# Mutating a minibinder against an IS200/IS605 family transposase

The target was an IS200/IS605 family transposase from Bacillota.

Target sequence: MSDTEYQKNRHSCYYLKYHLVVAIKYRHPVLGIEEIRTRLLELSYRLIEEDWGCHIDNINTDLDHVHILFSATPQIQLSKLVNNYKTVTARLIRKEFPEELKPFFWKPYFWSDSYFIGTVSDVTDKMISKYIDNQGKK

Starting binder: MIEKIRRFLKKNFPFLSDDFLDKLLSKNPDVVIIPEEEFDEGKYESVAMMFGDDGRYYLLLKKRKQ

This is the structural model for those sequences.
């Protein structure tokens, strides 16, 4: 392998941008509770950046859902990342905020089962970032 | 065809706003939705992946450019 081919292979590591949307079960306005919103944001950075080695480009919430724009290498298995994110954030937030969640849930619920994840290359970065920012301005 | 896809997305993923759906579908006018197990990577590229309340993965796909 020539030095030129070796350096091409070293520079062929690319990040792909994704837009993840997850929603609170029954769409209850749980993220209107500031302590929960703040903790969710903190956990999101820990899980997605430290545990999964991705980069959060933008994250914002509404009362009942979160939008995450993040960059990941092609090796990241997105369904496993999303499942881990939902499982860990739900578990920790239910453990830390049982009284705040009690009015909304009679069982150990938090996230809806459904979610959406799409590539940003098919939806422009500027449109996605603007949408996320507007959701936060409520 | 786009109207059927939009109705599917609004029905099964109501947290996606009308503005978000408008932008997604205008950028991807020739998309189809199939369950994950029917995906053919050689013919299509994935625009989005969705997990439904029915426990299935769905793919929003478009044909690969030649």
């Amino acid at each position: 392998m020539s030095d030129t081919e070796y350096q091409k292979n070293r520079h062929s590591c690319y990040y792909l941008k994704y837009h993840l949307v997850v929603a609170i079960k029954y769409r209850h306005p749980v993220l209107g509770i500031e302590e929960i919103r703040t903790r969710l944001l903190e956990l999101s950075y820990r899980l997605i950046e430290e545990d999964w080695g991705c980069h959060i480009d933008n994250i914002n919430t509404d009362l009942d859902h979160v939008h995450i724009l993040f960059s990941a290498t092609p090796q990241i298995q997105l369904s496993k990342l999303v499942n881990n994110y939902k499982t860990v954030t739900a578990r920790l937030i239910r453990k830390e905020f049982p009284e705040e969640l009690k009015p909304f849930f009679w069982k150990p619920y938090f996230w809806s089962d459904s979610y959406f994840i799409g590539t940003v290359s098919d939806v422009t970065d500027k449109m996605i970032s603007k949408y996320i920012d507007n959701q936060g301005k409520k | 065809m786009i109207e059927k896809i939009r109705r599917f997305l609004k029905k099964n993923f109501p947290f996606l706003s009308d503005d978000f759906l408008d932008k997604l579908l205008s950028k991807n006018p020739d998309v189809v939705i199939i369950p994950e197990e029917e995906f053919d990577e050689g013919k299509y590229e994935s625009v989005a992946m969705m997990f439904g309340d029915d426990g299935r993965y769905y793919l929003l796909l478009k044909k690969r450019k030649q």

Every structure and binding outcome described here was predicted by computation, not measured.

## Variant 1

The binder received Asp30→Lys, Met49→Leu and Leu59→Lys. Only Met49, in strand 2, had a steady partner: it lay against target Ile117, and their backbones were hydrogen-bonded.

With these mutations present, the predicted hold on the target stayed about the same, so the starting design remained the template. Leu49 kept both interactions and also reached target Ser79, while neither lysine found a partner.

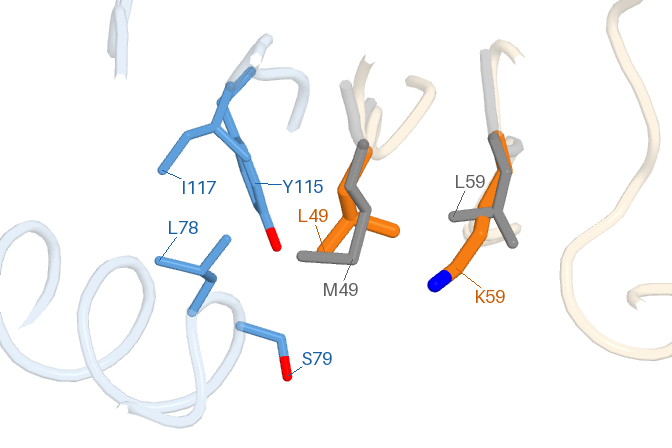
Met49→Leu and Leu59→Lys near target Ser79 and Ile117, with old side chains gray, new ones orange and target residues blue. The close-ups each come from a single predicted structure, whose polar contacts are dashed; the text goes by what most predictions agree on, which may be fewer bonds.

## Variant 2

Phe13→Asn and Phe15→Met altered a loop, and Leu24→Phe and Lys27→Leu altered helix 2. On the target, Phe13 had touched Ser114; Phe15, Val21, Ala23 and Tyr115; Leu24, Phe116; and Lys27, Met127.

The variant was predicted to bind more loosely and was dropped. It could not be placed reliably, though losing two aromatic rings plausibly weakened the loop's nonpolar contacts.

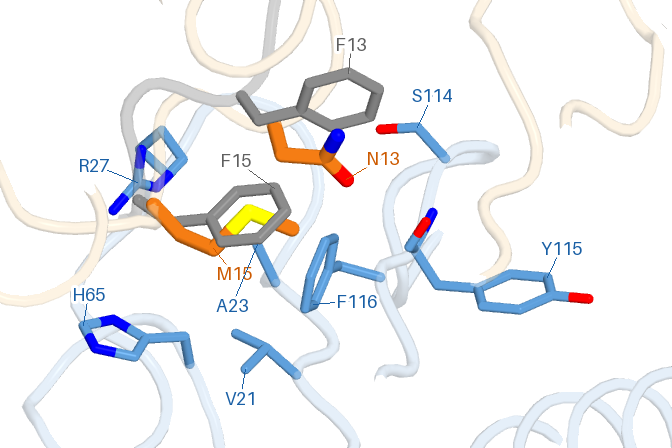
Phe15→Met and Phe13→Asn near target Val21, Ala23, Ser114 and Tyr115.

## Variant 3

Phe13→Leu, Ser17→Tyr and Asn28→His all fell in loops. Phe13 had rested on target Ser114, Ser17 had hydrogen-bonded to target Tyr131, and Asn28 had grazed target Asp122 and Val123.

The model held the target more weakly, and the template stood. No dependable complex emerged; a bulky tyrosine may have spoiled the serine's hydrogen bond, but no mutation was tested alone.

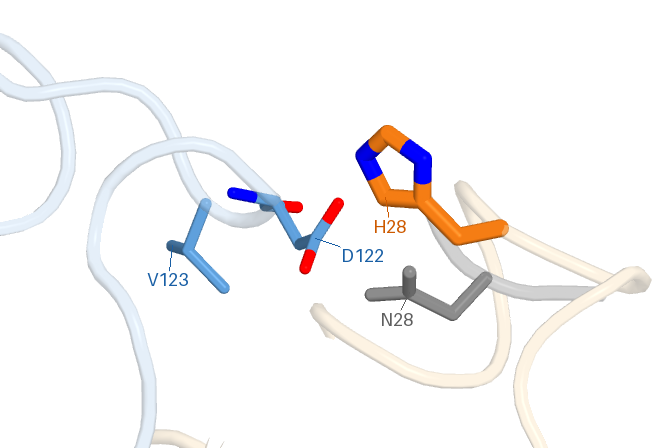
Asn28→His, overlaid on the template's pose, beside target Asp122 and Val123.

## Variant 4

This variant combined Lys23→Arg, Asn28→Gln and Met50→Gln. Lys23 had touched target Met127, Asn28 had made only glancing contact, and Met50 had leaned on target Phe116.

The computed effect was unfavorable, the binding mode was uncertain, and the set was discarded. Glutamine's polar amide probably suited the aromatic ring less well than methionine did.

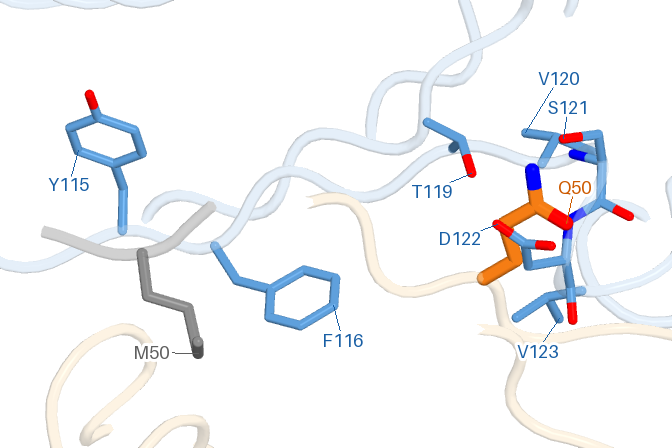
Met50→Gln, overlaid on the template's pose, near target Tyr115 and Phe116.

## Variant 5

The mutations were Leu9→Phe in helix 1, Glu37→Phe in a loop and Glu45→Ile in strand 2. Leu9 and Glu37 had no steady target contacts, while Glu45 sat near the likewise negative target Asp122.

This variant performed far better in prediction and became the template. Phe9 reached target Phe116, Ile45 merely brushed Asp122, and Phe37 made no steady contact. Binder Phe20 gained target His67, while binder Lys23 lost target Met127. Added aromatic packing and relief of charge repulsion could both have contributed.

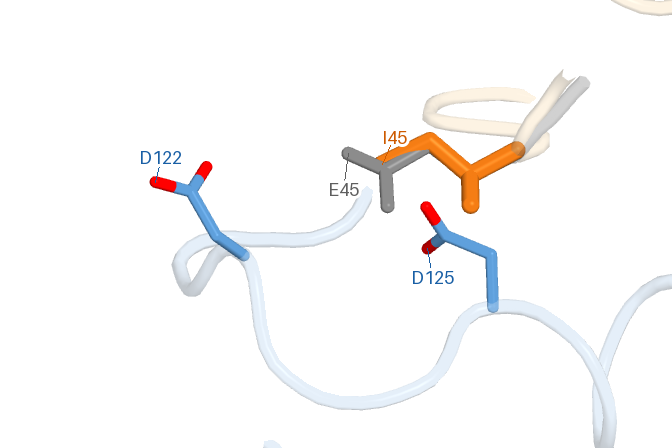
Glu45→Ile near target Asp122 and Asp125, with the old binder overlaid on the new pose.

## Variant 6

Next came Asn12→Ser, Phe13→Tyr and Phe15→Gln. Asn12 had skimmed target Ser114, Phe13 had touched target Ser114 and Tyr115, and Phe15 had met those two plus target Val21, Ala23 and Arg27.

With these in place, the modelled grip loosened greatly, and the template was kept. No credible placement was found, perhaps because glutamine could not replace a ring on that largely nonpolar patch.

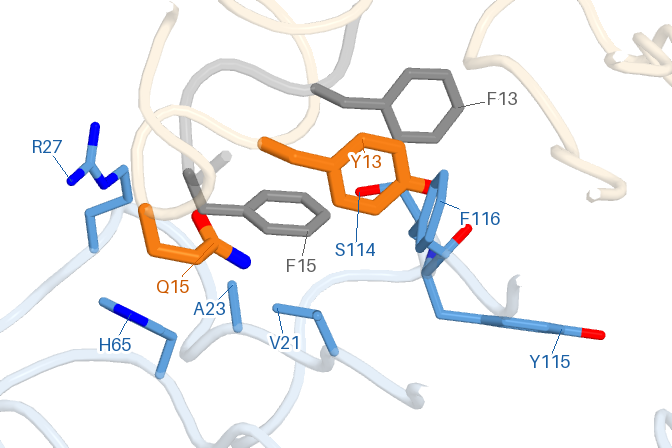
Phe15→Gln and Phe13→Tyr, overlaid on the template's pose, near target Val21, Ala23 and Tyr115.

## Variant 7

Phe20→Met came with Ile45→Thr and Ser46→Thr. Phe20, in helix 2, had lain against target His67 and Phe116. Ile45 had grazed target Asp122, and Ser46 target Asp125, Ile128 and Ser129.

The variant was expected to bind much more loosely and was set aside. Its position was unresolved, but flexible methionine may have been a poor substitute for a flat ring.

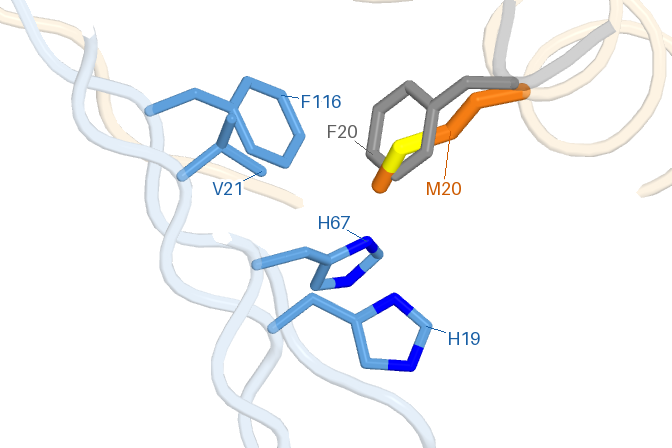
Phe20→Met, overlaid on the template's pose, near target His67 and Phe116.

## Variant 8

The binder took Pro14→Asp, Phe15→Ile and Met49→Tyr. Pro14's backbone had hydrogen-bonded to target Arg27, Phe15 had covered the target's Val21 patch, and Met49 had touched target Ile117 and Ile132.

The target was predicted to be held far more weakly, so nothing carried forward. With no trustworthy complex, the cause stayed open: the loop lost proline's rigidity, and greasy isoleucine may have lacked phenylalanine's reach.

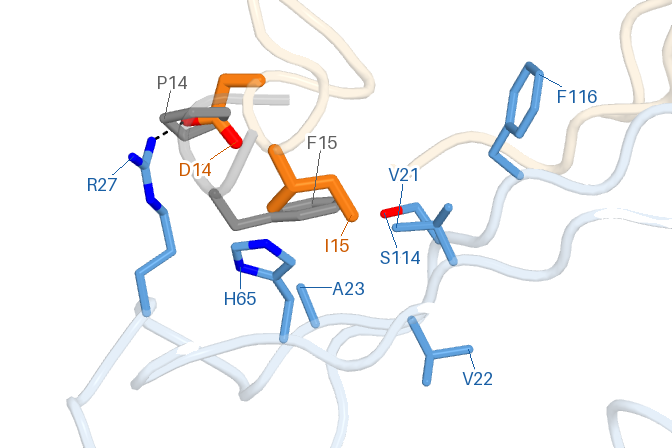
Phe15→Ile and Pro14→Asp near target Val21, Ala23 and Arg27.

## Variant 9

Phe13→Trp and Phe20→Tyr accompanied Lys27→Ser and Ser46→Tyr. On the target, Phe13 had touched Ser114 and Tyr115, Phe20 had touched His67 and Phe116, Lys27 had hydrogen-bonded to Val120's backbone, and Ser46 had made only light contacts.

The computed effect was strongly unfavorable, and the template stayed. The variant found no convincing fit; three enlarged side chains may have crowded the interface.

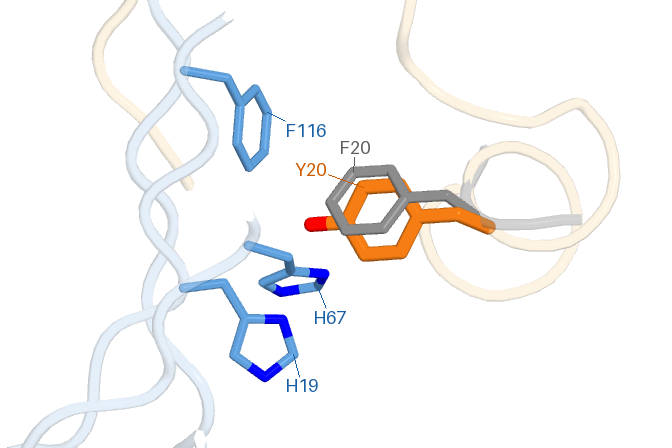
Phe20→Tyr, overlaid on the template's pose, near target His19, His67 and Phe116.

## Variant 10

Val47→Ile joined Met49→Leu and Leu59→Lys. Val47 and Met49 had paired their backbones with target Thr119 and Ile117, respectively. Met49's side chain had touched Ile117 and, like Leu59, target Ile132.

The variant outperformed the template in prediction and replaced it. Both backbone pairings survived, and Ile47 added packing against Thr119, although the Ile117 and Ile132 side-chain contacts and binder Pro14's bond to target Arg27 disappeared. Variant 1 had carried the other two mutations without benefit, hinting at Ile47, but its background differed.

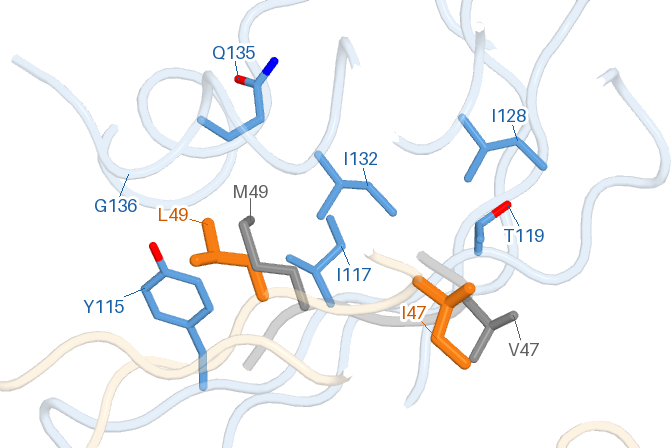
Met49→Leu and Val47→Ile near target Ile117, Thr119 and Ile132.

## Variant 11

The mutations were Glu41→Pro, Phe51→Lys and Tyr57→His. Loop residue Glu41 had no steady partner. Phe51, in strand 2, had touched target Asp113 and Tyr115, pairing backbones with the latter, which Tyr57 in strand 3 only grazed.

With these present, the predicted hold loosened, and the template was retained. Lys51 kept Tyr115 but not Asp113, and His57 hydrogen-bonded to Tyr115. The binder shifted, gaining some contacts while its Phe20 lost target His67. Proline may have strained its loop, though the contacts did not settle the cause.

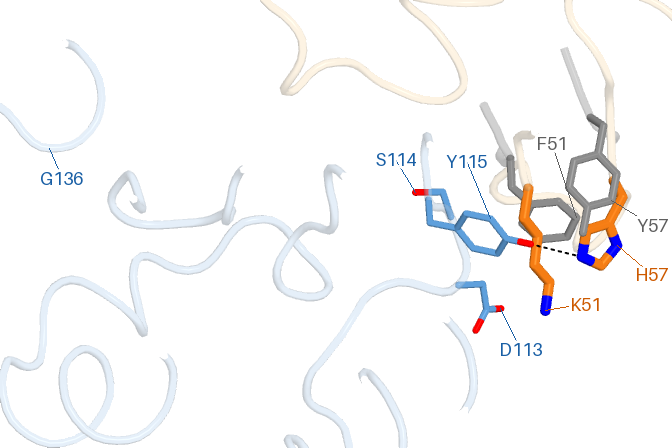
Phe51→Lys and Tyr57→His near target Asp113 and Tyr115.

## Variant 12

Phe20→Tyr was combined with Tyr57→Asn and Lys59→Arg. Phe20 had contacted target His19, His67 and Phe116, Tyr57 had skimmed target Tyr115, and Lys59 had no steady partner.

The modelled binder bound much more loosely and was dropped. Tyr20 hydrogen-bonded to His19 and reached target Ile128 but left His67, while Asn57 and Arg59 added nothing. The binder shifted and its Leu24 lost Phe116, suggesting that accommodating the hydroxyl disturbed the nonpolar packing.

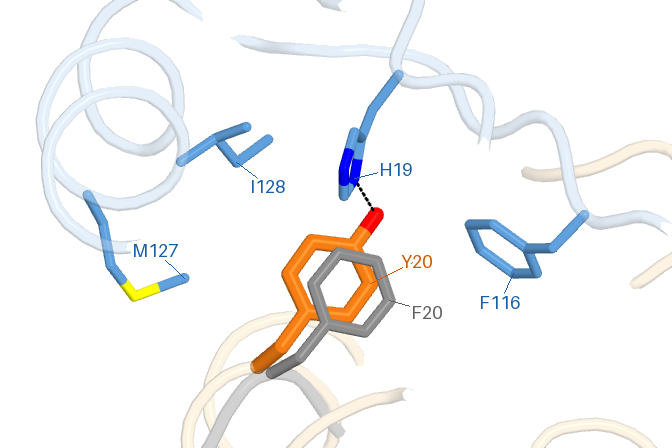
Phe20→Tyr near target His19, Phe116 and Ile128, with the old binder overlaid on the new pose.

## Variant 13

This set comprised Phe15→Lys, Phe37→His, Ile45→Ser and Tyr57→Ile. On the target, Phe15 had covered Val21, Ala23 and Tyr115, Ile45 had touched Asp125, and Tyr57 had brushed Tyr115; Phe37 had no steady contact.

The target was expected to be held far more weakly, leaving the template unchanged. Placement was unreliable, but a charge on Phe15's nonpolar patch was a likely liability.

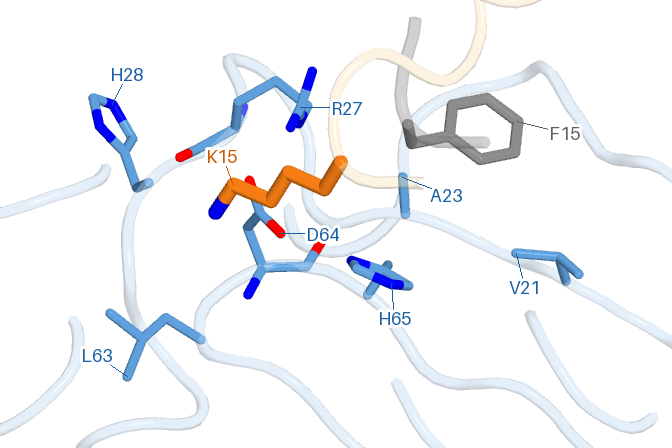
Phe15→Lys, overlaid on the template's pose, near target Val21, Ala23 and Arg27.

## Variant 14

Phe13→Leu and Gly42→Glu accompanied Phe51→Lys and Tyr57→His. Phe13 had touched target Ser114, Phe51 target Asp113 and Tyr115, and Tyr57 the fringe of Tyr115; Gly42 had no steady partner.

The predicted effect was favorable, and this became the template. Leu13 settled against Tyr115, and Lys51 formed a salt bridge with Asp113 while keeping its backbone pairing. His57 stayed peripheral, Glu42 made no steady contact, and binder Asp53's hydrogen bond moved from Ser114's backbone to its side chain. The salt bridge plausibly helped, but Leu13 and Lys51 had each appeared in weaker variants, so context evidently mattered.

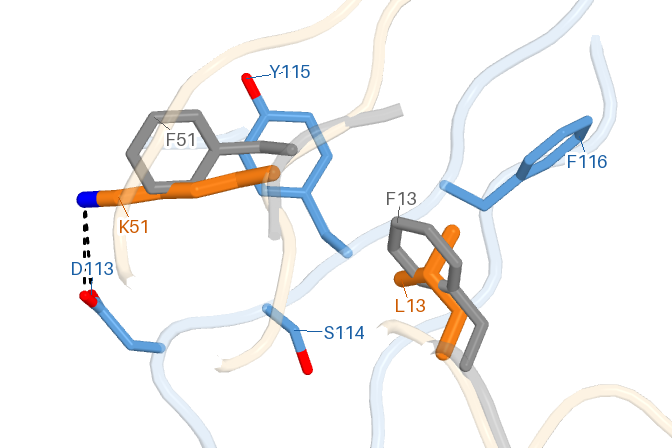
Phe51→Lys and Phe13→Leu near target Asp113, Ser114 and Tyr115.

## Variant 15

The binder received Asn12→Asp, Ala48→Gly, Leu49→His and Asp53→Asn. On the target, Asn12 had grazed Ser114, Ala48 had touched Phe116, Leu49 had paired with Ile117's backbone, and Asp53 had hydrogen-bonded to Ser114.

The variant performed far worse than the template in prediction and was discarded. No reliable complex formed; glycine may have both removed a contact and loosened the pairing strand.

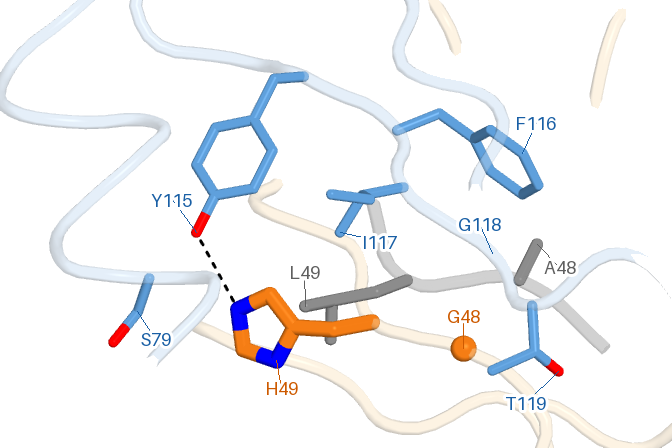
Leu49→His and Ala48→Gly near target Phe116 and Ile117.

## Variant 16

The mutations were Leu13→Lys, Phe20→Tyr and Met50→Ala. Leu13 had rested on target Tyr115, Phe20 on target His67 and Phe116, and Met50 also on Phe116.

With these present, the computed hold loosened greatly, and the template stood. The binder could not be placed with confidence, probably because all three mutations made its contact face smaller or more polar.

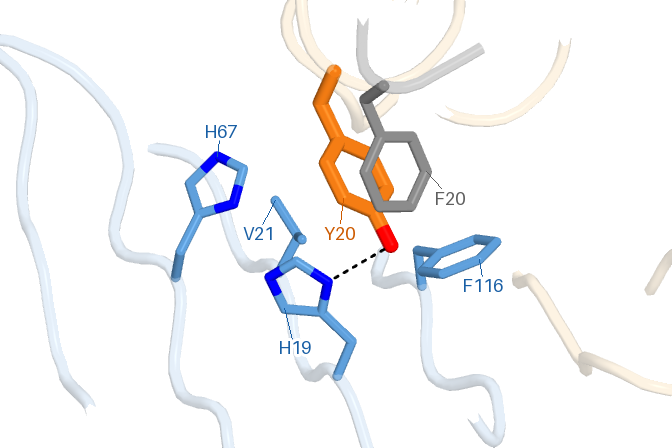
Phe20→Tyr near target His19, His67 and Phe116.

## The resulting design and what the target wants

Variant 14 was the best overall, accumulating the mutations of variants 5, 10 and 14. It had a confidently modelled interface and was predicted to bind far better than the start.

Final binder: MIEKIRRFFKKNLPFLSDDFLDKLLSKNPDVVIIPEFEFDEEKYISIALMKGDDGRHYKLLKKRKQ

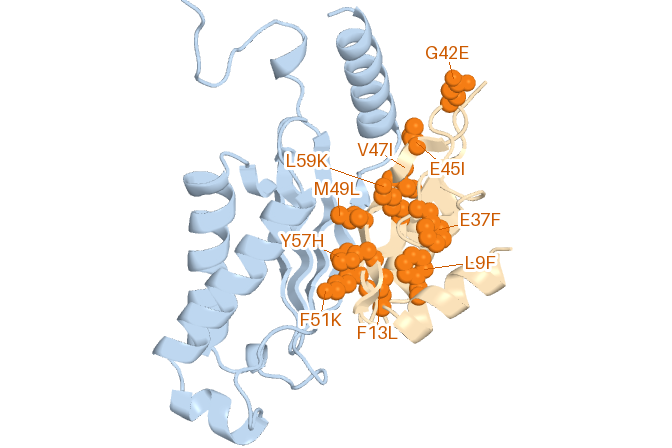
The final complex, with the target pale blue, the binder pale orange and side chains differing from the start as orange spheres.

The predictions favored a binder strand whose residues 47, 49 and 51 paired backbones with target Thr119, Ile117 and Tyr115. Around it they favored a nonpolar cluster, with binder Phe9, Leu16, Phe20, Leu24, Ala48 and Met50 enclosing target Phe116, Phe15 covering target Val21 and Ala23, and Leu13 meeting target Tyr115. At the polar rim, the preferred design offered Lys51 to target Asp113 and Asp53 to target Ser114, and kept position 45 uncharged near target Asp122.

They disfavored every variant that replaced binder Phe15 or Phe20, even with tyrosine at 20, as well as those that shrank Ala48, made Met50 smaller or polar, or put a ring at 49. Because mutations always came in groups, these preferences were inferences from recurring patterns and modelled contacts.